# Design review: a nanobody against a MoaD/ThiS family protein

The target is a MoaD/ThiS family protein from Chloroflexota, and the sequence used may represent one domain of it.

Target sequence: MTVRFTGELRSLAGQGSMLLSLEEGATLRDAIVAAGELASPAFAEQAIRPFLEGKPGVPLLLLNRRLCSGSELDRMVGEGDVVAFVLPMEGG

Starting nanobody (VHH): EVQLVESGGGLVQPGGSLRLSCTTSTSLFNFPVLGWYRQAPGKQRELVASITSKGVKEYADSMKGRFTISRDNARNTVFLEMNNLTTEDTAVYYCNAARDTPDYGRVNYWGQGTQVTVSS

Backbone model:
């Protein structure tokens, strides 16, 4: 599966994208936790942890271009899925 | 203090396979991320593969399906299995271990590298 980072999140994550290989039965939670660990401590602390805790002002999460909430973190993901972290942007 | 020792490099024919090993001087549980990078002459060091403590793997797009990273926690060893090798895979391969610290952020440790040469 692929993880993408947009805008200033690219600098925070240290890269624009990741190609992940997850075990069968992996969830969206497993994927984003791993993306934080692989990317950087700053990304994990500033983006992933607050999202998992339901805090406002954090990146939006898209699964296959569809907005996902914290209630959907237990959905299974696999090969071919694309997870994107985007900032809530207006006009831009 | 943290030591990474690579082995398994060498000369191989195109289409061949190699298995690289990297043994750490301390428990793999100290490292949230372990990985393999490579550097060919005249090129920048690039990611080949990395693995988290929970076994989630990241691959560079060009290595997808040919290379496999794995870890053996009991032996403090991380592996890179390389299949279907081509001359473009010729490079020095480096083991990497990342440790996160509260004061300094992510600290990377590197091995000295092992040469892989793919030639007829």
């Amino acid at each position: 599966m692929t993880v993408r980072f947009t805008g200033e999140l690219r600098s925070l994550a240290g890269q624009g994208s990741m190609l992940l290989s997850l075990e069968e039965g992996a969830t969206l939670r497993d994927a984003i936790v791993a993306a934080g660990e692989l990317a950087s401590p700053a990304f994990a602390e500033q983006a992933i942890r607050p999202f998992l805790e339901g805090k406002p002002g954090v990146p939006l999460l898209l699964l296959n271009r569809r907005l996902c909430s914290g209630s959907e973190l237990d959905r299974m993901v696999g090969e071919g899925d694309v997870v994107a972290f985007v900032l809530p942007m207006e006009g831009g | 203090e943290v030591q990474l020792v690579e082995s398994g490099g060498g000369l191989v024919q195109p289409g061949g396979s190699l298995r690289l090993s990297c043994t750490t001087s301390t428990s793999l549980f100290n490292f949230p991320v372990l990985g393999w990078y490579r550097q060919a002459p005249g090129k920048q060091r690039e990611l080949v593969a990395s693995i988290t403590s929970k076994g989630v793997k990241e691959y560079a797009d060009s290595m997808k399906g040919r290379f496999t990273i794995s870890r053996d926690n009991a032996r403090n060893t991380v592996f890179l299995e390389m299949n279907n090798l081509t001359t473009e895979d010729t490079a020095v391969y480096y083991c990497n271990a990342a440790r996160d610290t509260p004061d300094y952020g992510r600290v990377n440790y590197w091995g000295q590298g092992t040469q892989v040469t793919v030639s007829s």

Residues are numbered sequentially along each chain, without an antibody numbering scheme. The site on the target combines a strand, S17 to S21, with the helical residues A34, E37, L38, A39, P41, A42 and E45 and the loop residues Q15, L22 and S40.

In the starting design, CDR2 runs along that strand, with backbone hydrogen bonds from binder K57 to target S21 and from binder Y59 to target L19. Binder E58 hydrogen-bonds to target Q15 and lies against M18 and L38. Binder V33 and T52 also meet target L38, binder V56 rests on target L22 and A34, and framework K64 touches target L19. In CDR3, D100 and R106 contact target P41, and R106 hydrogen-bonds to the backbone of target E37.

All structures here are computer models, and every effect on binding is predicted from them rather than measured.

## 1. P32T

After P32T in CDR1, the predicted affinity for the target is much lower. Binder P32 has no stable contact with the target, and the threonine variant cannot be placed reliably, so the contacts do not explain the loss. Proline restricts the backbone and may help shape the loop in this design. The starting design is kept.

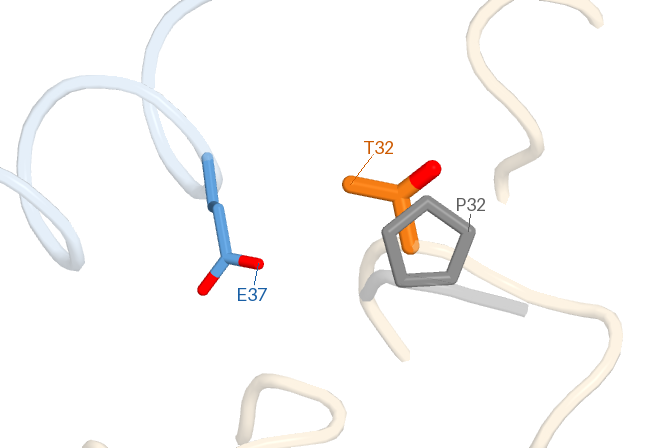
P32T near target E37, with the variant laid onto the earlier pose, the old side chain in gray, the new one in orange and the target in blue. Dashes in these pictures mark polar contacts in a single prediction; the text follows the consensus of the predictions, so the two can differ.

## 2. V33L, S53D and G105D

In terms of predicted binding, V33L with S53D and G105D is a large step backward from the starting design. Binder V33 sits against target L38, while binder S53 and G105 only graze target E37 and P41, respectively. The variant has no dependable binding mode. Leucine may crowd L38, or D53 may repel the acidic E37, but these effects cannot be separated. None of the replacements is kept.

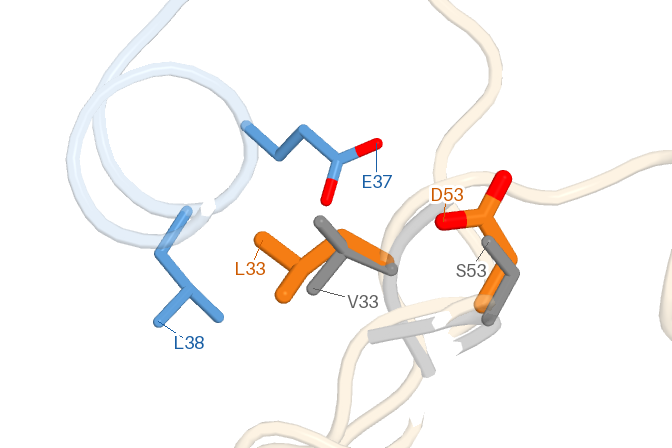
V33L and S53D, overlaid on the earlier pose beside target E37 and L38.

## 3. T52F, E58T and Y59A

Computed for T52F, E58T and Y59A together: much weaker binding to the target. All three alter CDR2, and no convincing complex emerges. Phenylalanine may be too bulky where binder T52 meets target L38, threonine may fall short of target Q15, and alanine removes the ring that lies against target S21. Any of these could contribute, and the starting design stands.

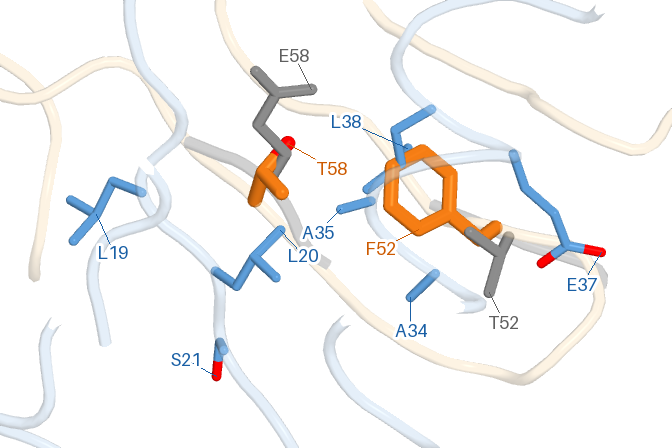
E58T and T52F, overlaid on the earlier pose among target L19 to S21, A34, E37 and L38.

## 4. V33R, K57Y and Y59I

Introducing V33R, K57Y and Y59I is expected to lower binding sharply. The variant's position on the target is uncertain. Binder K57 and Y59 hydrogen-bond to the target strand through their backbones, which other residues could also do. V33R puts a long, charged side chain where valine meets the hydrophobic target L38, making it a plausible but unproven cause. The set is dropped.

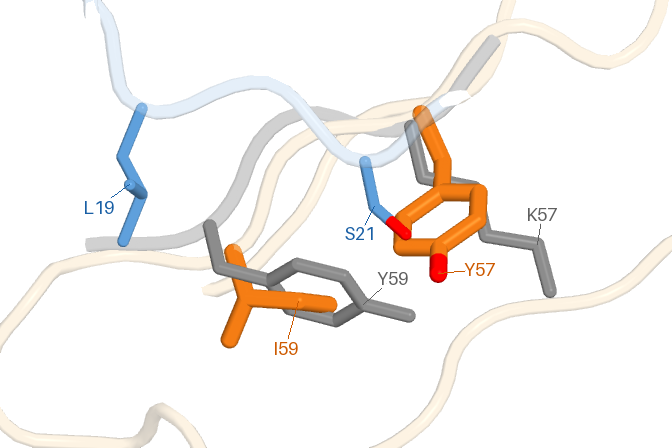
K57Y and Y59I, overlaid on the earlier pose along target L19 and S21.

## 5. T52S, G55R and E58Q

If T52S, G55R and E58Q go ahead, the starting design is predicted to be outperformed by a wide margin. Binder S52 still meets target L38, and R55 makes no lasting contact where glycine brushed target S21. Binder Q58 keeps the glutamate's hydrogen bond to target Q15 and its contacts with M18 and L38. A neutral amide may suit those nonpolar neighbours better than a carboxylate, which is costly to remove from water.

In CDR3, Y104 now lies against target P41 and E45 and forms a backbone hydrogen bond with A42. The gain cannot be assigned to one replacement, and all three are carried forward.

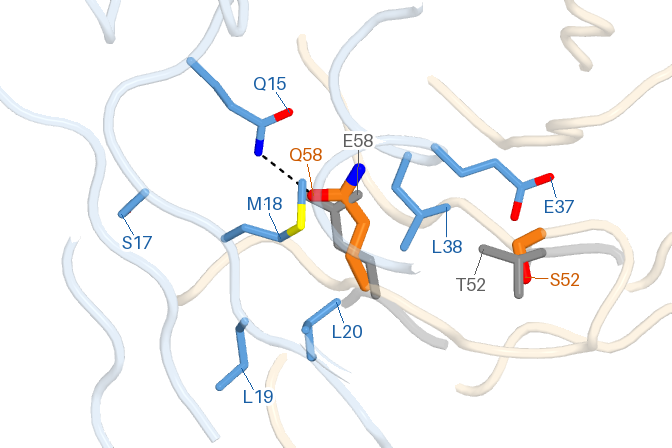
E58Q and T52S with target Q15, S17 to L20, E37 and L38.

## 6. P32T, R55G and Y59R

After P32T, R55G and Y59R, the predicted affinity is higher than that of the best design so far. Binder R59 keeps the backbone hydrogen bond to target L19, lies along that leucine and adds a hydrogen bond to target S21. Arginine's aliphatic stem and polar tip fit this mixed surface.

Binder T32 now touches target E37, and position 55 has no stable contact before or after. Binder K64 leaves target L19, and Y104 loses its bond to target A42. P32T alone is strongly unfavorable in the starting design, so its effect either depends on context or is outweighed here. This variant becomes the best design so far.

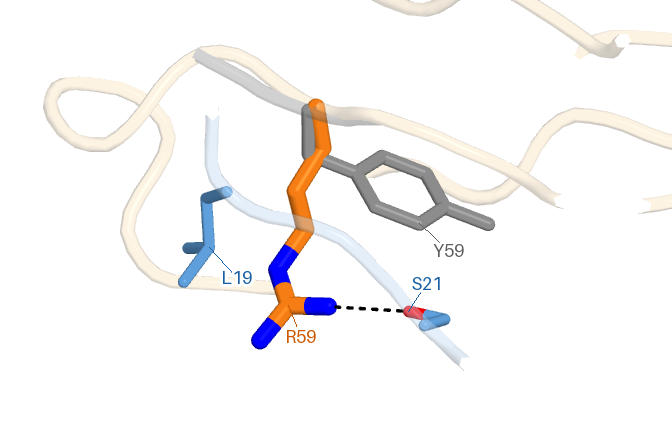
Y59R beside target L19 and S21.

## 7. R59K

In terms of predicted binding, R59K is neither a gain nor a loss. Lysine preserves the backbone hydrogen bond and the side-chain contact with target L19 but gives up the hydrogen bond to target S21. That bond therefore seems to contribute little. The binder keeps R59.

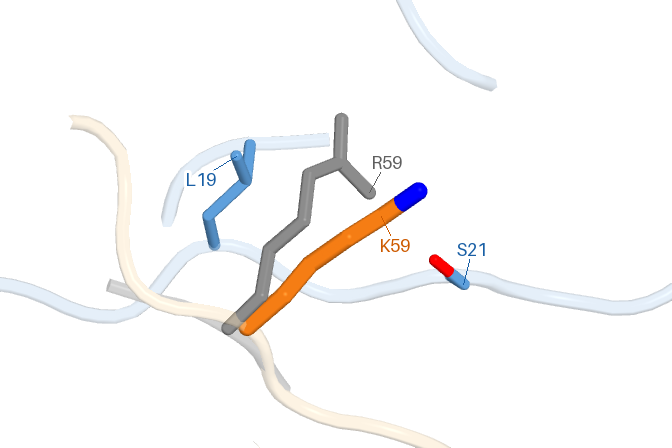
R59K beside target L19 and S21.

## 8. R106L

Computed for R106L: far weaker binding to the target. In the best design so far, this CDR3 arginine hydrogen-bonds to the backbone of target E37, L38 and A39 and rests against P41. Its guanidinium group is well suited to the carbonyl oxygens exposed at the end of a helix. Leucine's side chain cannot donate hydrogen bonds, and the variant finds no reliable placement. As the only change, it points to R106 as an anchor, and the arginine stays.

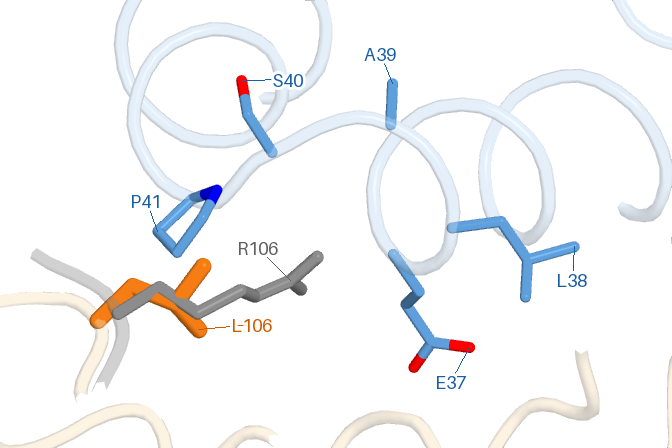
R106L with target E37 to P41.

## 9. Q58I

Introducing Q58I is predicted to lower binding greatly. Isoleucine still contacts target M18 and L38, and binder V56 gains a contact with target L20, but the hydrogen bond to target Q15 disappears. Hydrophobic contact alone appears insufficient here, although the branched shape of isoleucine may also fit less well. The binder retains Q58.

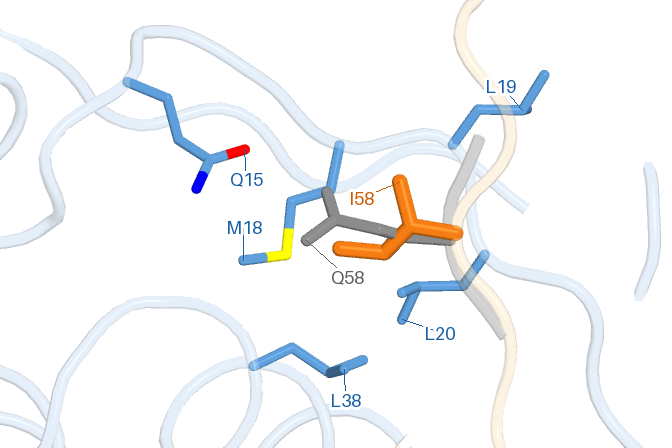
Q58I among target Q15, M18, L19, L20 and L38.

## 10. V33S, I51L and R106Q

After V33S, I51L and R106Q, the modelled affinity is much lower. No trustworthy complex is obtained. Serine offers target L38 less nonpolar surface than binder V33, while binder I51 is only at the edge of that leucine. Glutamine is shorter than arginine and uncharged, so it probably cannot reproduce the bonds from binder R106 to the target backbone. This agrees with R106L, though the cause is not isolated. Nothing is carried forward.

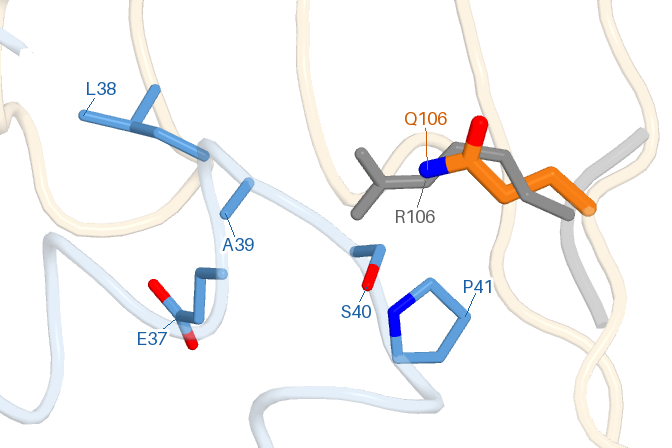
R106Q, overlaid on the earlier pose beside target E37 to P41.

## 11. I51T

In terms of computed binding, I51T is level with the best design so far. Both side chains make only glancing contact with target L38. Nearby, binder S53 gains hydrogen bonds to target E37 with no net benefit, perhaps because they replace equally good bonds to water. The binder keeps I51.

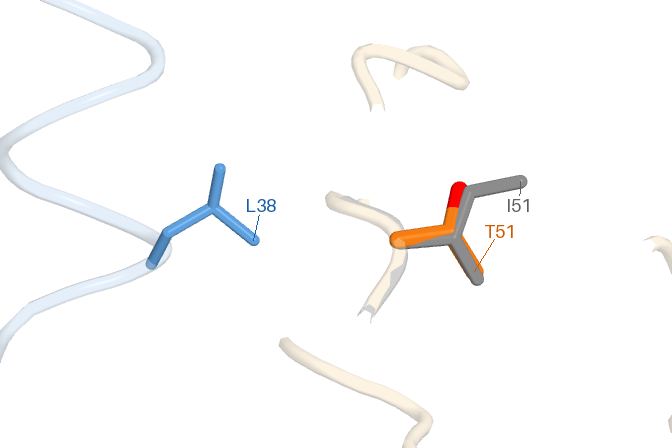
I51T near target L38.

## 12. R59I

Computed for R59I: essentially unaltered binding. Like lysine, isoleucine keeps the backbone bond and the packing with target L19 while losing the hydrogen bond to target S21. Binder K64 also returns to L19. A positive charge at binder position 59 thus appears dispensable, and the feature common to arginine, lysine and isoleucine is aliphatic contact with that leucine. R59 remains.

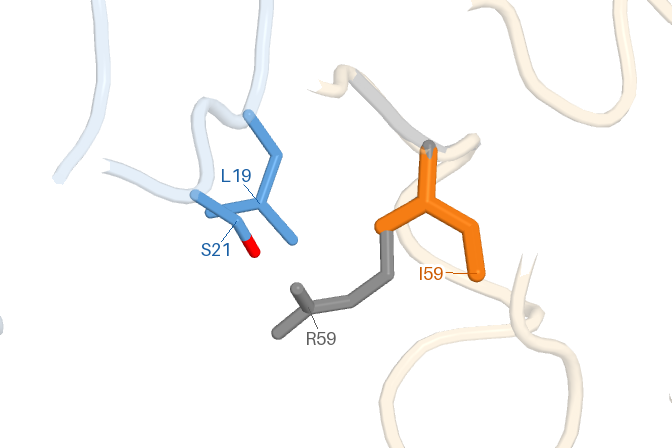
R59I beside target L19 and S21.

## 13. F31L, R59Y and Y104D

Introducing F31L, R59Y and Y104D is expected to lower binding. Binder position 31 has no lasting target contact with either residue. Y59 keeps the backbone bond to target L19 but loses the side-chain contact with it and the hydrogen bond to target S21. Binder D104 gives up the tyrosine's contacts with target P41 and E45, and may be repelled by that glutamate.

Elsewhere, binder V33 gains contact with target E37, and R106 loses its bond to target A39. Reduced packing at either 59 or 104 could explain the decline, and the variant is set aside.

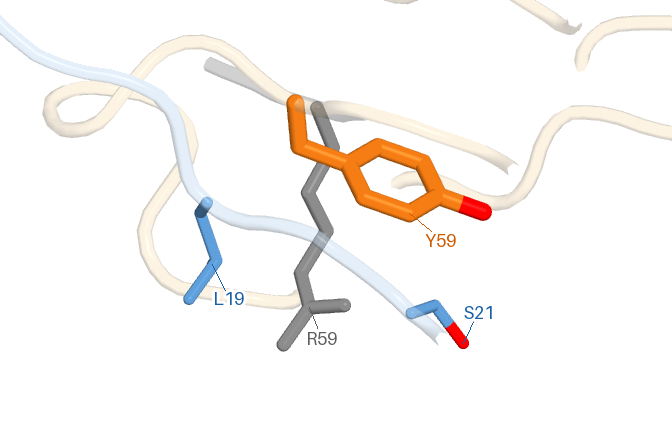
R59Y beside target L19 and S21.

## 14. K57F, G105H and R106S

If K57F, G105H and R106S go ahead, the best design so far is predicted to remain the better binder. Binder F57 preserves the backbone bond with target S21 and adds packing there, while H105, like glycine, only skims target P41. Binder S106 loses the arginine's hydrogen bonds and most of its contact with P41, and S52 slips off target L38. The missing arginine is the likeliest cause given R106L, although the loss is smaller here. None of the three is kept.

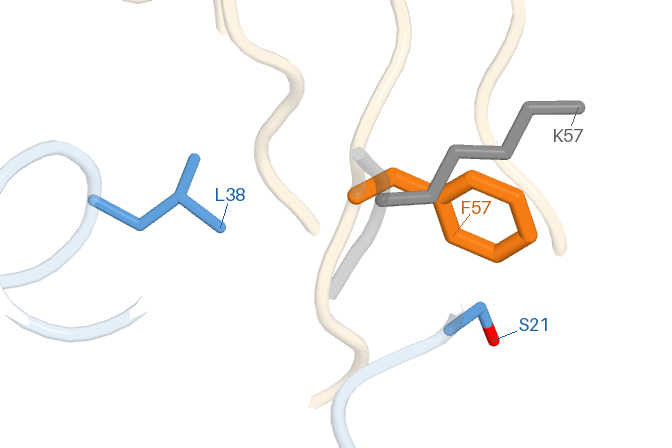
K57F with target S21 and L38.

## 15. R59D, D100K and Y104F

After R59D, D100K and Y104F, the predicted affinity is lower. Binder K100 still meets target P41 despite the charge reversal. F104 keeps the ring's contacts with target P41 and E45 and adds a backbone bond to A42. The visible losses are at binder D59, which retains only the backbone bond to target L19. A short, charged side chain is probably a poor partner for that leucine, but the CDR3 replacements may contribute too. The best design so far is unchanged.

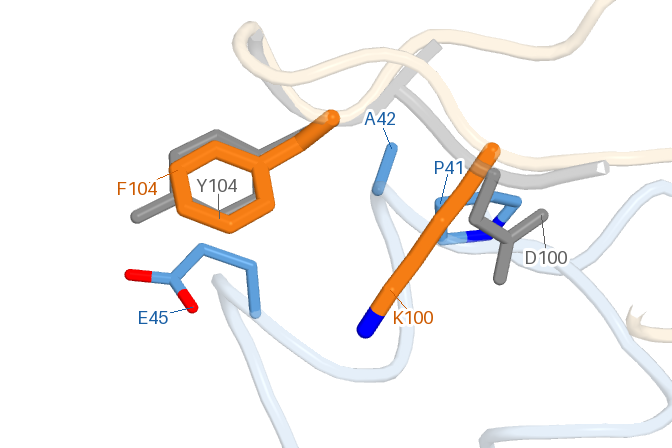
Y104F and D100K with target P41, A42 and E45.

## 16. S52P, S53D and R106Y

In terms of predicted binding, S52P with S53D and R106Y is a major step backward. The variant does not settle convincingly on the target. Proline could distort CDR2 where S52 meets target L38, aspartate again brings a negative charge toward target E37, and tyrosine is unlikely to match the hydrogen bonding of binder R106. Their separate effects are unknown, and all are dropped.

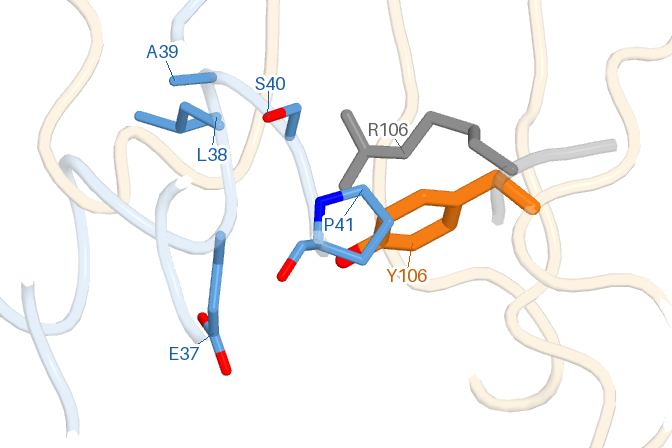
R106Y, overlaid on the earlier pose beside target E37 to P41.

## 17. S52T

Computed for S52T: tighter binding to the target. The replacement restores the starting residue. Both side chains contact target L38, and threonine's extra methyl group may fill the space there more closely, although the contacts themselves show no gain. Binder R106 loses its bond to target A39, so that particular bond seems inessential. The result also suggests that T52S is not the source of the gain in variant 5. This variant becomes the best design so far.

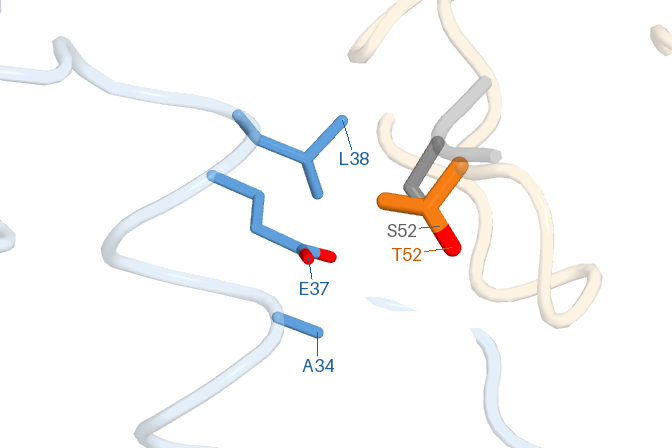
S52T with target A34, E37 and L38.

## 18. G55V, V56D and R59L

Introducing G55V, V56D and R59L is predicted to lower binding severely. The variant cannot be positioned with confidence. V56D puts a charge against the nonpolar target L22 and A34, while G55V adds bulk near target S21 and restricts the CDR2 turn. R59L seems a less likely cause because isoleucine is tolerated there, but none of the three is tested alone. They are not carried forward.

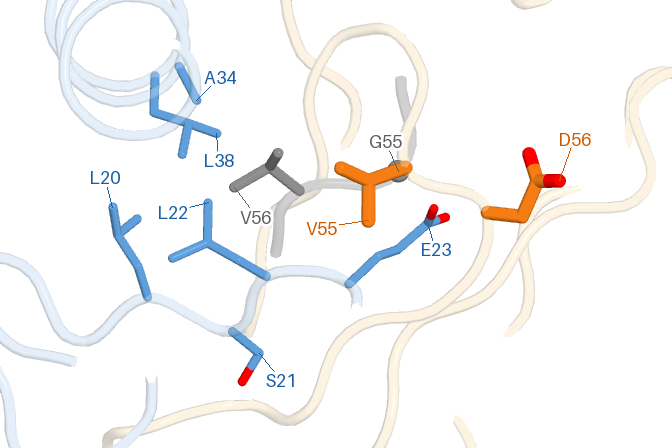
V56D and G55V, overlaid on the earlier pose near target L20 to E23, A34 and L38.

## The best design and what the target wants

The best design overall is variant 17, which differs from the start by P32T, E58Q and Y59R. Its predicted binding is far stronger, and its interface is modelled with confidence.

Final sequence: EVQLVESGGGLVQPGGSLRLSCTTSTSLFNFTVLGWYRQAPGKQRELVASITSKGVKQRADSMKGRFTISRDNARNTVFLEMNNLTTEDTAVYYCNAARDTPDYGRVNYWGQGTQVTVSS

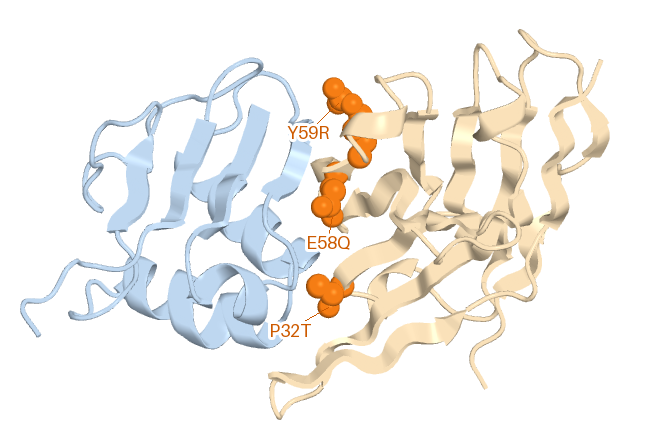
The final complex, with the target in pale blue, the binder in pale orange and the side chains from P32T, E58Q and Y59R as orange spheres.

Along the target strand, the predictions favor backbone pairing through binder positions 57 and 59. Between them, glutamine at 58 reaches target Q15 while covering M18 and L38. At 59, arginine, lysine and isoleucine serve about equally, each lying against target L19.

On the helical part of the site, they favor arginine at binder position 106, bonded to the backbone of target E37 and L38, and threonine over serine at 52. The best design also has compact valines at 33 and 56 on nonpolar target surface, D100 against target P41, and an aromatic Y104 that contacts target P41 and hydrogen-bonds to E45. These four positions are changed only in combinations, so their requirements are less certain. Binder T32 touches target E37 but has no demonstrated benefit of its own.

The predictions argue most clearly against removing binder R106 or exchanging Q58 for a purely hydrophobic residue such as isoleucine. More tentatively, they disfavor charges at binder positions 33 and 56, a bulky ring or proline at 52, and aspartate at 53, 59 or 104.